# Minibinder mutations at the surface of a Chloroflexota response regulator

Target, a response regulator transcription factor from a Chloroflexota bacterium (possibly a single domain): MSFGPPSVLPASPRVVIVDADRRIQQSLADLLGVTGEVQVVGRAGDVRAALELVDRERPDVVLMDPRLPDIDAGLALITGIARAWPSMRVVLTGWNDTAGHMPLDATDTAYVSKSATPEQFSAAIVLACCPV

Starting minibinder, 94 residues: SEEELEEFYEEELLEKANRLLEYFAKRKKVKKIPVKDEDAEFDKDEDGDPRFRIYFKVKGEPYLLDVLYAKDKDTGEPGFLYSFRELEEEESSQ

Co-folded model of the target and the binder:
């Protein structure tokens, strides 16, 4: 029962990491874990594993490098997530920050470079989940 | 040129490591995490990737931070990998 103002802040965003490179999956999980502002609930290396993981964990945000193994596969995954789980957010990541590699036409899709600071990663995820 | 590249990598990795330590210090509500030169190493990992490794403590708890320099296999652009974990007592005595 809740009749007062809902001033309770939400728990840390639950994040799934999707990246074809297992070293990068672990690196991003460590980096985000250091911030303590998000909770990494799983990691996946391909579209099939990502869909199974997202369906199981129902994260708030999917942090994704769309090269799974190519950008077309990543776009298909983004489209599938948007259709199956319209409230779930996607944040894209990659080694460069040019828009040419990331089709950012989708609503609420953000990008953060893998060269970004831990604060920038955490902020991108928090902002995507909880826009001000 | 090889030596200049290694100096460049070491400076870049050190910069990234320092920024992560500053963020972690803020999270742990300490002003600064002091790191002595002897607690930091510049070497290469098992795959030959340049690595900056730092052992440090925060409020008595020991930690290990690695920052590795790697290249995107598709674009050749440089990137960074982070490995961060809290150490067990026996590891911290190394």
């Amino acid at each position: 029962m809740s009749f007062g103002p809902p001033s309770v802040l939400p728990a840390s965003p639950r994040v799934v990491i999707v990246d074809a490179d297992r070293r990068i999956q672990q690196s991003l999980a460590d980096l985000l874990g250091v911030t303590g502002e998000v909770q990494v609930v799983g990691r996946a290396g391909d579209v099939r594993a990502a869909l199974e993981l997202v369906d199981r964990e129902r994260p708030d945000v999917v942090l994704m490098d769309p090269r799974l193994p190519d950008i077309d596969a990543g776009l298909a995954l983004i489209t599938g997530i948007a259709r199956a789980w319209p409230s779930m957010r996607v944040v894209l990541t990659g080694w460069n920050d040019t828009a040419g590699h990331m089709p950012l036409d989708a609503t609420d899709t953000a990008y953060v470079s893998k060269s970004a600071t831990p604060e920038q990663f955490s902020a991108a995820i928090v902002l995507a989940c909880c826009p001000v | 040129s090889e030596e200049e590249l290694e100096e460049f990598y070491e400076e870049e990795l050190l910069e990234k490591a320092n920024r992560l330590l500053e963020y972690f210090a803020k999270r742990k509500k300490v002003k600064k995490i002091p790191v002595k030169d002897e607690d930091a190493e510049f070497d290469k990992d098992e795959d030959g990737d340049p690595r900056f490794r730092i052992y440090f403590k925060v409020k008595g708890e020991p930690y290990l931070l690695d920052v590795l320099y790697a290249k995107d296999k598709d674009t050749g652009e440089p990137g960074f990998l982070y490995s961060f974990r809290e150490l067990e007592e026996e590891e911290s005595s190394q």

The site has nonpolar and charged parts. Binder helix 1 lies against target Val34, Thr35 and Pro118, near the acidic Glu37 and Glu119. Binder strand 4 runs along the target helix bearing Ile24, Ser27, Asp30 and Leu31. Binder Asp47 and Asp49 pair with target Arg23, and binder Asp72 and Asp74 with target Arg67.

Every structure and outcome here comes from computation, with nothing measured at the bench. Each round mutates the current lead, the best design so far.

## The acidic patch and its neighbors

Round 1 introduces L68D, D72K and D74Y, and the variant ranks far lower than the start. Binder Leu68 has no steady partner, but Asp72 and Asp74 form salt bridges with target Arg67, and Asp72 also hydrogen bonds to target Trp95. The variant cannot be placed reliably. Removing both acids and setting a lysine near an arginine is a plausible cause.

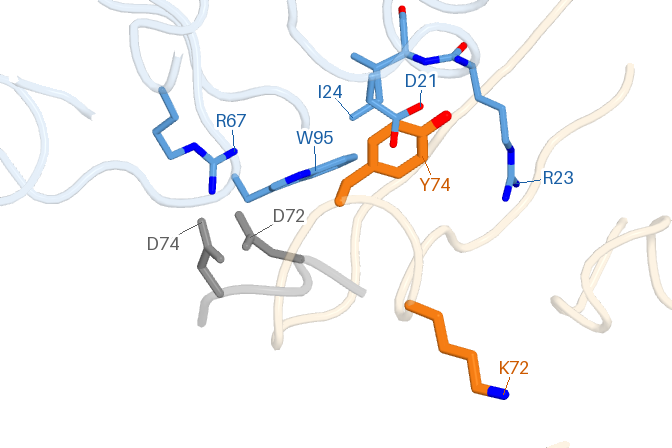
D74Y and D72K laid onto the earlier pose near target Arg67 and Trp95, with old side chains gray, new ones orange and target residues blue. The close-ups each come from a single predicted structure, whose polar contacts are dashed; the text follows the consensus of the predictions, so the two can differ.

Round 2 combines Y23W, D74E and Y82H, with a strongly negative predicted effect. In the current lead, binder Tyr23 hydrogen bonds to target Glu37, and binder Tyr82 rests against target Leu31. The mutation at binder position 74 lengthens the acid facing target Arg67. No dependable pose emerges, so the contacts cannot identify the cause.

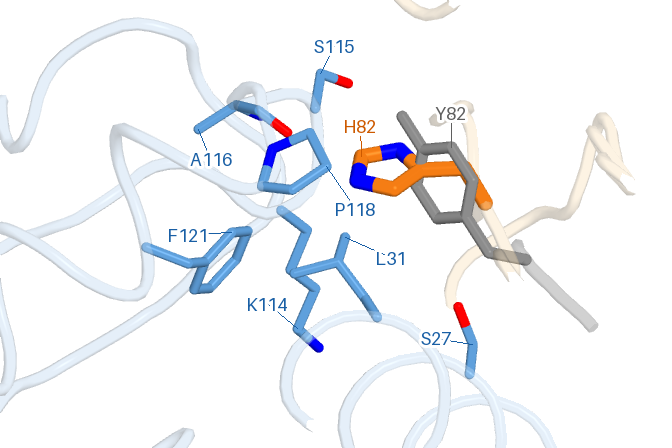
Y82H beside target Ser27, Leu31, Ala116 and Pro118.

In round 3, L20I, E77A and F80L leave the ranking about the same. Binder Ile20 reaches target Val34 as well as Pro118, binder Ala77 meets target Asp97, and binder Leu80 sits against target Ser115. These added contacts bring no clear advantage, and the starting design remains the current lead.

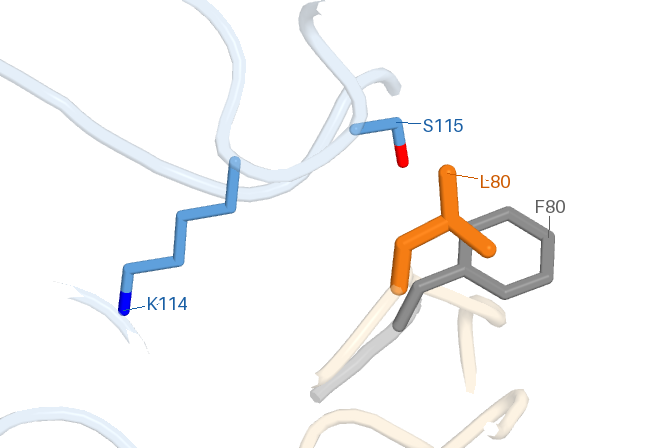
F80L beside target Lys114 and Ser115.

## Helix 1 and strand 4

Round 4 makes Y23W, D74R and F84M, and the design ranks higher. Binder Trp23 gives up the hydrogen bond to target Glu37 but lays its larger ring against Thr35 and Pro118. Binder Arg74 loses the salt bridge to target Arg67, yet lies along that residue despite their like charges and hydrogen bonds to the backbone of target Pro69. Binder Met84 keeps contact with target Val34 while losing a backbone hydrogen bond to Asp30.

Elsewhere, binder Arg27 gains a salt bridge to target Glu37, and binder Phe80 a backbone hydrogen bond to target Ser115. The gains presumably outweigh the losses, though no single mutation can be credited. All three carry forward.

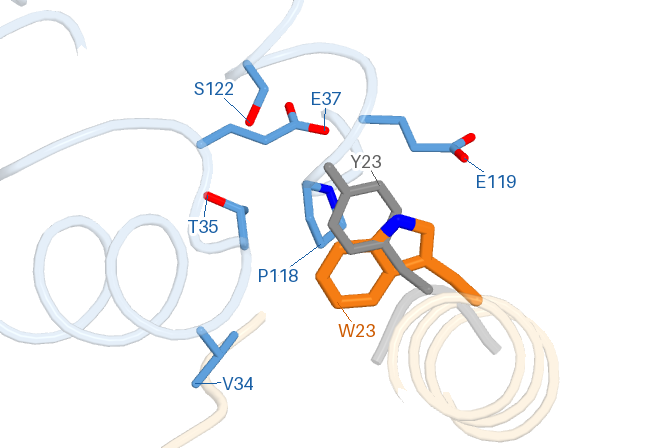
Y23W among target Thr35, Glu37, Pro118 and Glu119.

Round 5, with R27L, L81Y and R85K, is predicted to destabilize the complex greatly. Leucine cannot reproduce the salt bridge from binder Arg27 to target Glu37. Tyrosine may be too bulky where binder Leu81 fits against target Ile24, Ser27 and Trp95, and binder Arg85 may be missed at target Asp30. Without a reliable pose, these remain guesses.

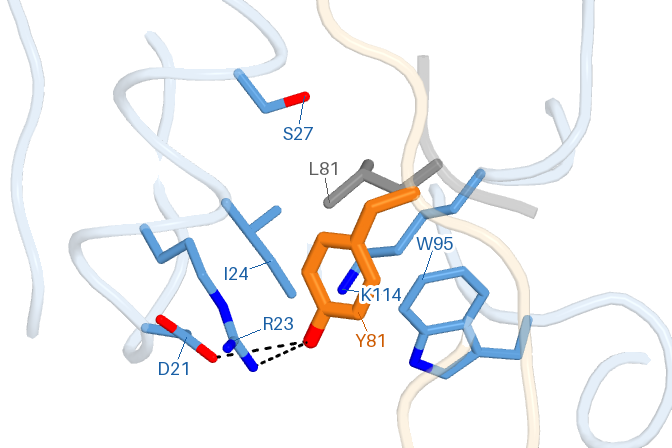
L81Y near target Ile24, Ser27 and Trp95.

G79N, L81Y and Y82F make up round 6, which ranks far worse. Binder Gly79 only grazes target Trp95 and Ser115, while binder Tyr82 lies against target Leu31 and the loop from Ser115 to Thr117. The variant's placement is uncertain. L81Y is shared with the previous round, which casts suspicion on it without isolating it.

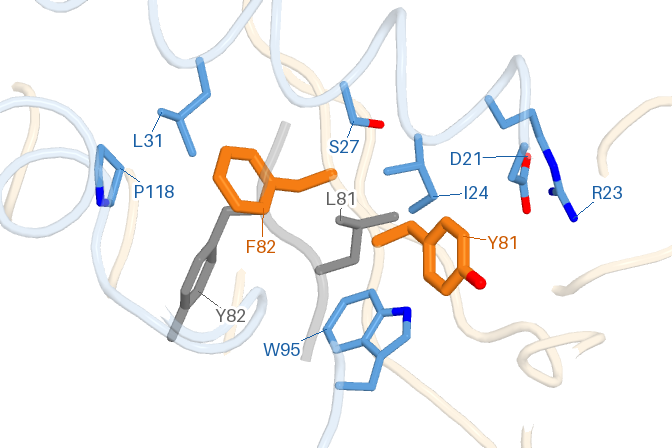
Y82F and L81Y with target Ile24, Ser27, Leu31 and Pro118.

For round 7, the predicted effect of D49E, L68I and F80M is strongly negative. Binder Glu49 keeps its charge but loses the salt bridge to target Arg23, suggesting that side-chain length matters. Binder Ile68 has no steady partner, and Met80 lacks the backbone hydrogen bond to target Ser115. Binder Tyr82 also loses touch with target Ser115 and Ala116, as though strand 4 has shifted.

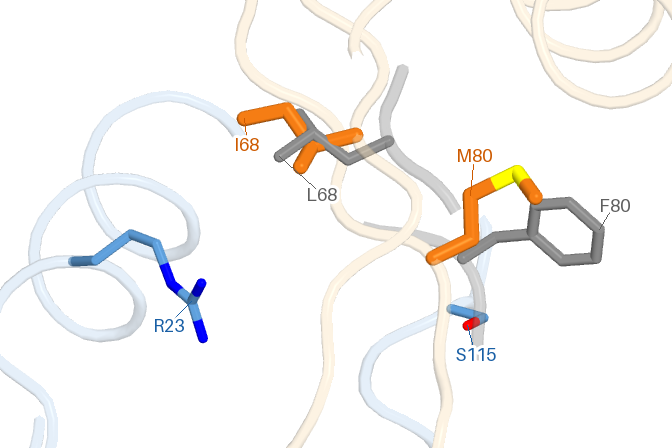
F80M and L68I with target Arg23 and Ser115.

Round 8 brings W23F, L68W and R85K, and ranks lower. Binder Phe23 touches target Pro118 and Glu119 but no longer Thr35, which binder Arg27 also leaves. Binder Lys85 loses target Asp30, and binder Trp68 finds no steady partner. New contacts, including a salt bridge from binder Arg19 to target Glu119, apparently do not compensate.

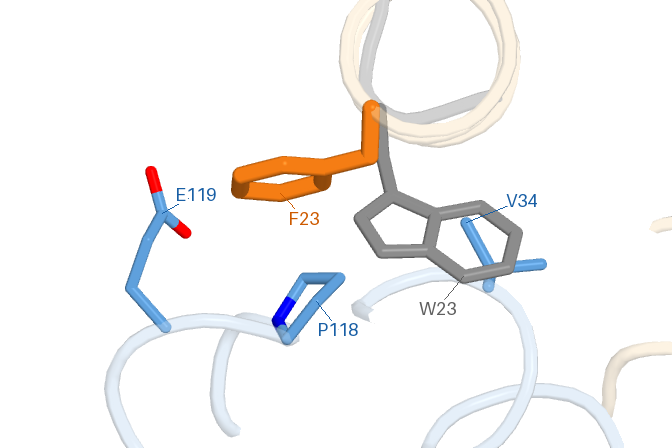
W23F near target Val34, Pro118 and Glu119, with the old binder laid onto the new pose.

With F24L, R74V and F80L, round 9 ranks far below the current lead. No trustworthy pose results. Valine cannot make the side-chain hydrogen bond from binder Arg74 to the backbone of target Pro69. Binder Phe24 only brushes target Val34, and F80L appears in the neutral round 3, but neither observation clears those mutations here.

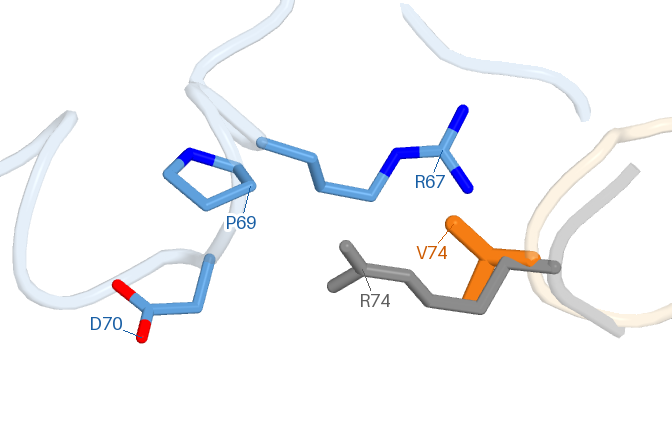
R74V beside target Arg67, Pro69 and Asp70.

Round 10 pairs D72M with L81Q and is predicted to destabilize the complex severely. Methionine removes the binder charge that pairs with target Arg67, and glutamine puts a polar amide where leucine meets target Ile24 and Trp95. Either could be costly, but the variant's position is too uncertain to tell.

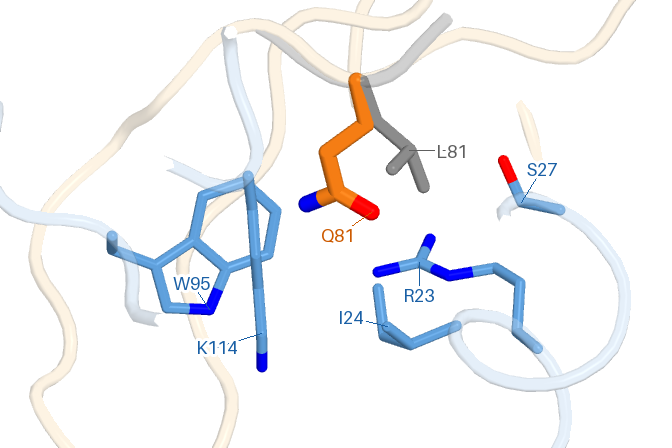
L81Q laid onto the earlier pose near target Ile24, Ser27 and Trp95.

Round 11 tries F24M, D72G and Y82R, and the predicted effect is negative. Binder Arg82 gains hydrogen bonds to the backbone of target Lys114 and Ala116, while binder Met24 still only skims target Val34. However, binder Gly72 loses target Arg67 and Trp95, and binder Phe80 loses its bond to target Ser115. Those losses seem to outweigh the new bonds.

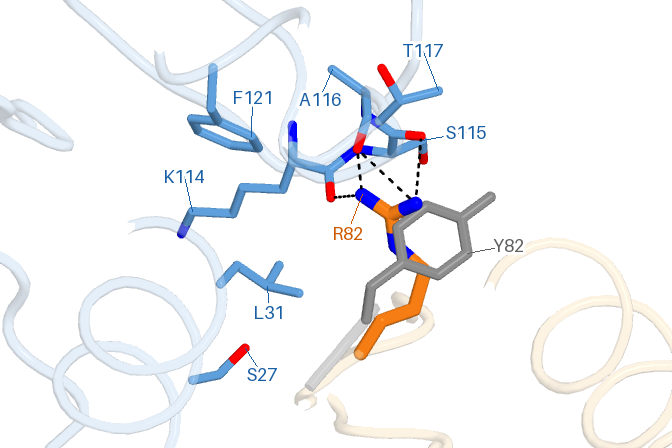
Y82R among target Leu31, Lys114, Ser115 and Ala116.

## The end of helix 1 and strand 3

In round 12, R27K and K28M are predicted to stabilize the complex. Binder Lys27 keeps the salt bridge to target Glu37 but drops the hydrogen bond to the Thr35 backbone. Binder position 28 has no steady contact before or after. Binder Phe24 now settles against target Val34 and Thr35, and binder Tyr63 against Val34, so closer packing may explain the gain. Both mutations join the current lead.

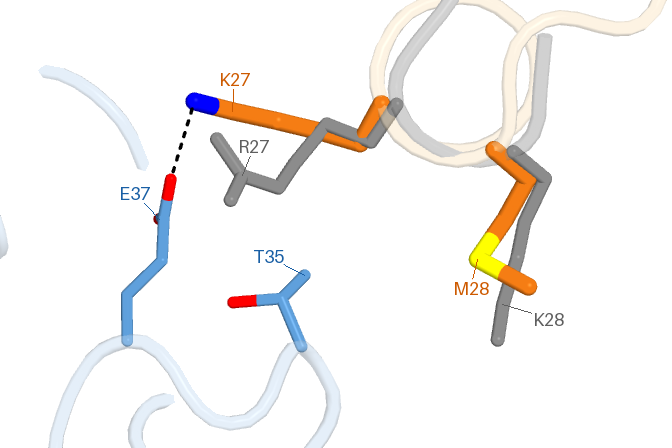
R27K and K28M with target Thr35 and Glu37.

Round 13 tests L68Q and A70I, with an essentially neutral predicted effect. Binder Ile70 makes fuller contact with target Arg23 and Trp95, while binder Gln68 draws back from Arg23. The changes may cancel, and neither is kept.

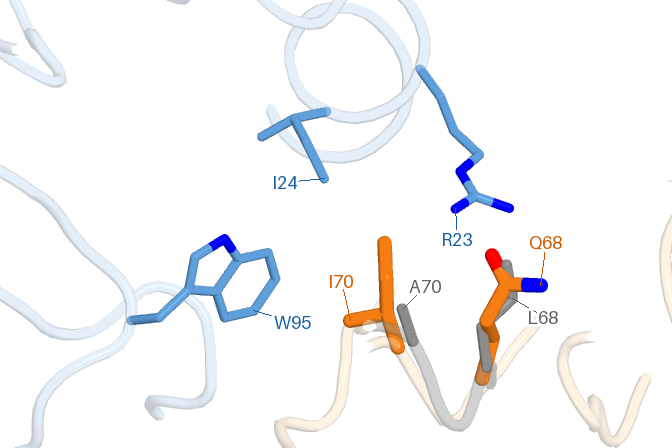
A70I and L68Q near target Arg23, Ile24 and Trp95.

## Around target Ser115 and Pro118

Round 14 combines W23F, F80H and Y82T, and ranks far worse. In the current lead, binder Trp23 spans target Val34, Thr35, Pro118 and Glu119, while binder Phe80 and Tyr82 engage target Ser115. Shrinking all three aromatic side chains may leave this surface poorly covered, though there is no reliable pose to confirm it.

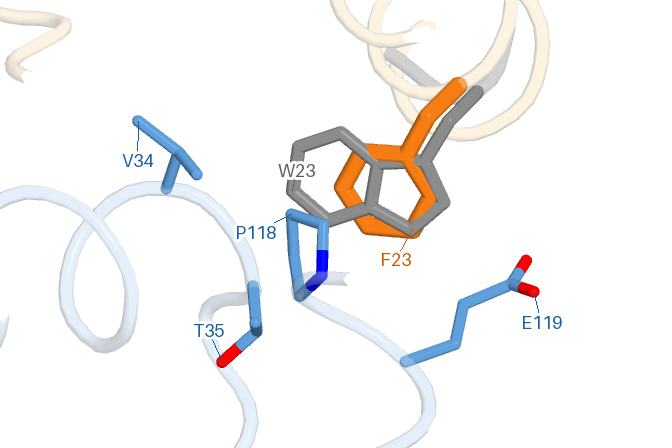
W23F among target Val34, Thr35, Pro118 and Glu119.

K16R, L20A and Y82H follow in round 15, and the design ranks better. Binder Arg16 hydrogen bonds to the backbone of target Ser115, where lysine has no steady contact. Binder His82 trades contact with Ser115 for a hydrogen bond to the target Ala116 backbone and contact with Pro118, which binder Ala20 still touches.

Exposed loop backbone suits such hydrogen-bonding side chains. Y82H also appears in the much lower-ranked round 2, so the accompanying residues evidently matter. All three mutations carry forward.

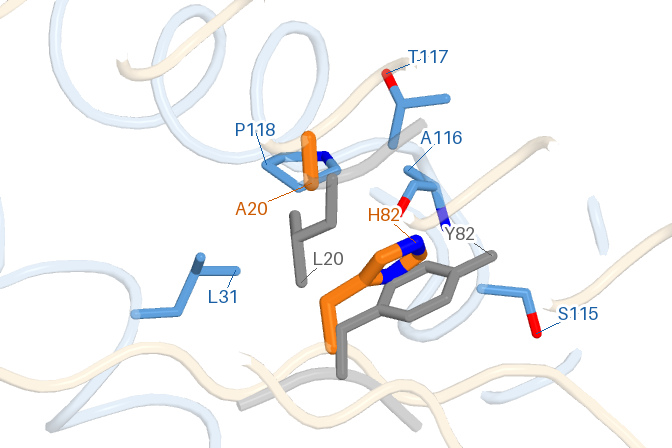
Y82H and L20A beside target Ser115, Ala116 and Pro118.

Round 16 makes F24G, L81Q and E86D, and the predicted effect is strongly negative. Binder Gly24 has no side chain to cover target Val34 and Thr35, the clearest loss. Binder Gln81 still meets target Ile24 and Ser27, although with a more polar group. Binder position 86 remains marginal to the interface.

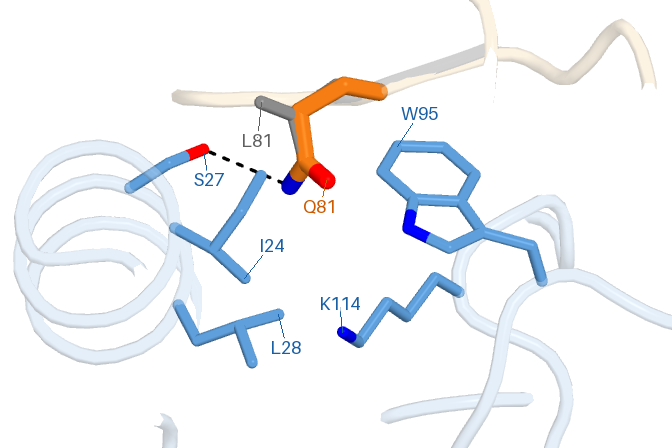
L81Q near target Ile24, Ser27 and Leu28.

Round 17, with L13A, K26R and F52R, ranks about level with the current lead. Binder Arg26 gains a salt bridge to target Glu119, while binder positions 13 and 52 stay out of steady contact. The new pair may be too exposed to water to add much, and none of these mutations is kept.

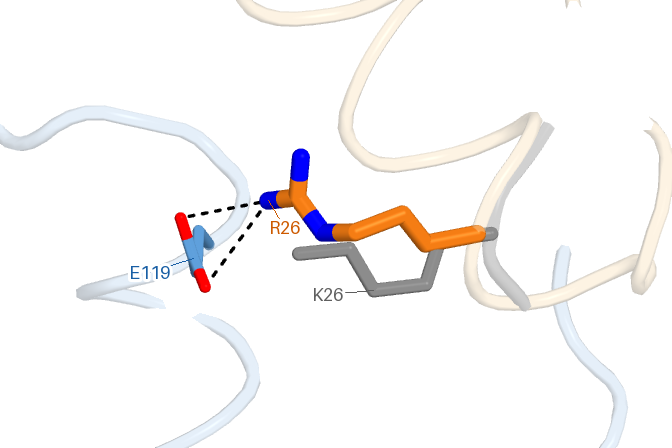
K26R with target Glu119.

In round 18, R16Q, D49W and F80H rank far lower. Binder Gln16 loses the hydrogen bond to target Ser115, and binder Trp49 loses the salt bridge to target Arg23. Binder His80 preserves its backbone bond to Ser115, so the other two mutations are the likelier causes.

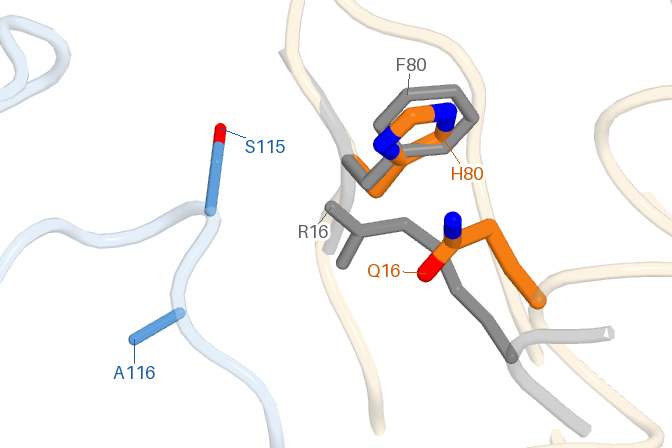
F80H and R16Q beside target Ser115 and Ala116.

## The whole interface

The best design comes from round 15 and carries K16R, L20A, Y23W, R27K, K28M, D74R, Y82H and F84M. It ranks far higher than the start, and its interface is predicted with confidence.

Final sequence: SEEELEEFYEEELLERANRALEWFAKKMKVKKIPVKDEDAEFDKDEDGDPRFRIYFKVKGEPYLLDVLYAKDKRTGEPGFLHSMRELEEEESSQ

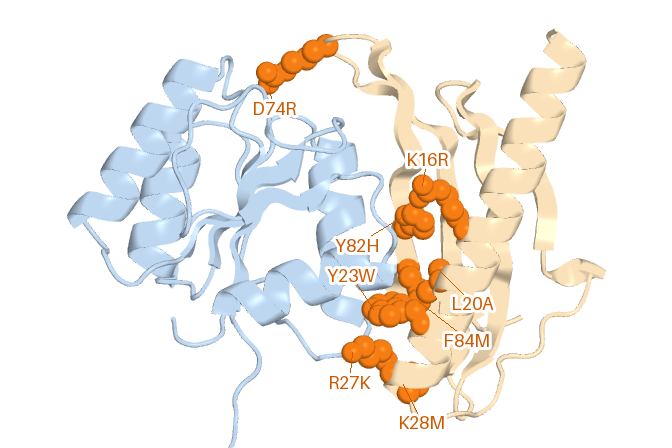
The final complex, with the target pale blue, the binder pale orange and side chains that differ from the start as orange spheres.

Because mutations always come in groups, the preferences at each position are inferences. The predictions favor broad nonpolar cover over target Val34, Thr35 and Pro118, supplied by binder Trp23 and Phe24 with help from Ala20, Tyr63 and Met84. They also favor leucine at binder position 81 against target Ile24 and Ser27. Along target Ser115 and Ala116, they favor hydrogen bonds from binder Arg16, His82 and the backbone of Phe80.

The favored charges are binder Asp45, Asp47 and Asp49 around target Arg23, binder Asp72 at target Arg67, and binder Lys27 at target Glu37. Binder position 74 accepts an arginine that reaches the target backbone, even beside a like charge.

The predictions argue against replacing binder Asp49, Asp72, Phe24 or Leu81, or shrinking Trp23 to phenylalanine, since every variant tried with such a change ranks lower. Added contacts alone, such as a salt bridge to target Glu119, need not improve predicted binding. The favored designs keep the central packing and charge pairs while adding to them.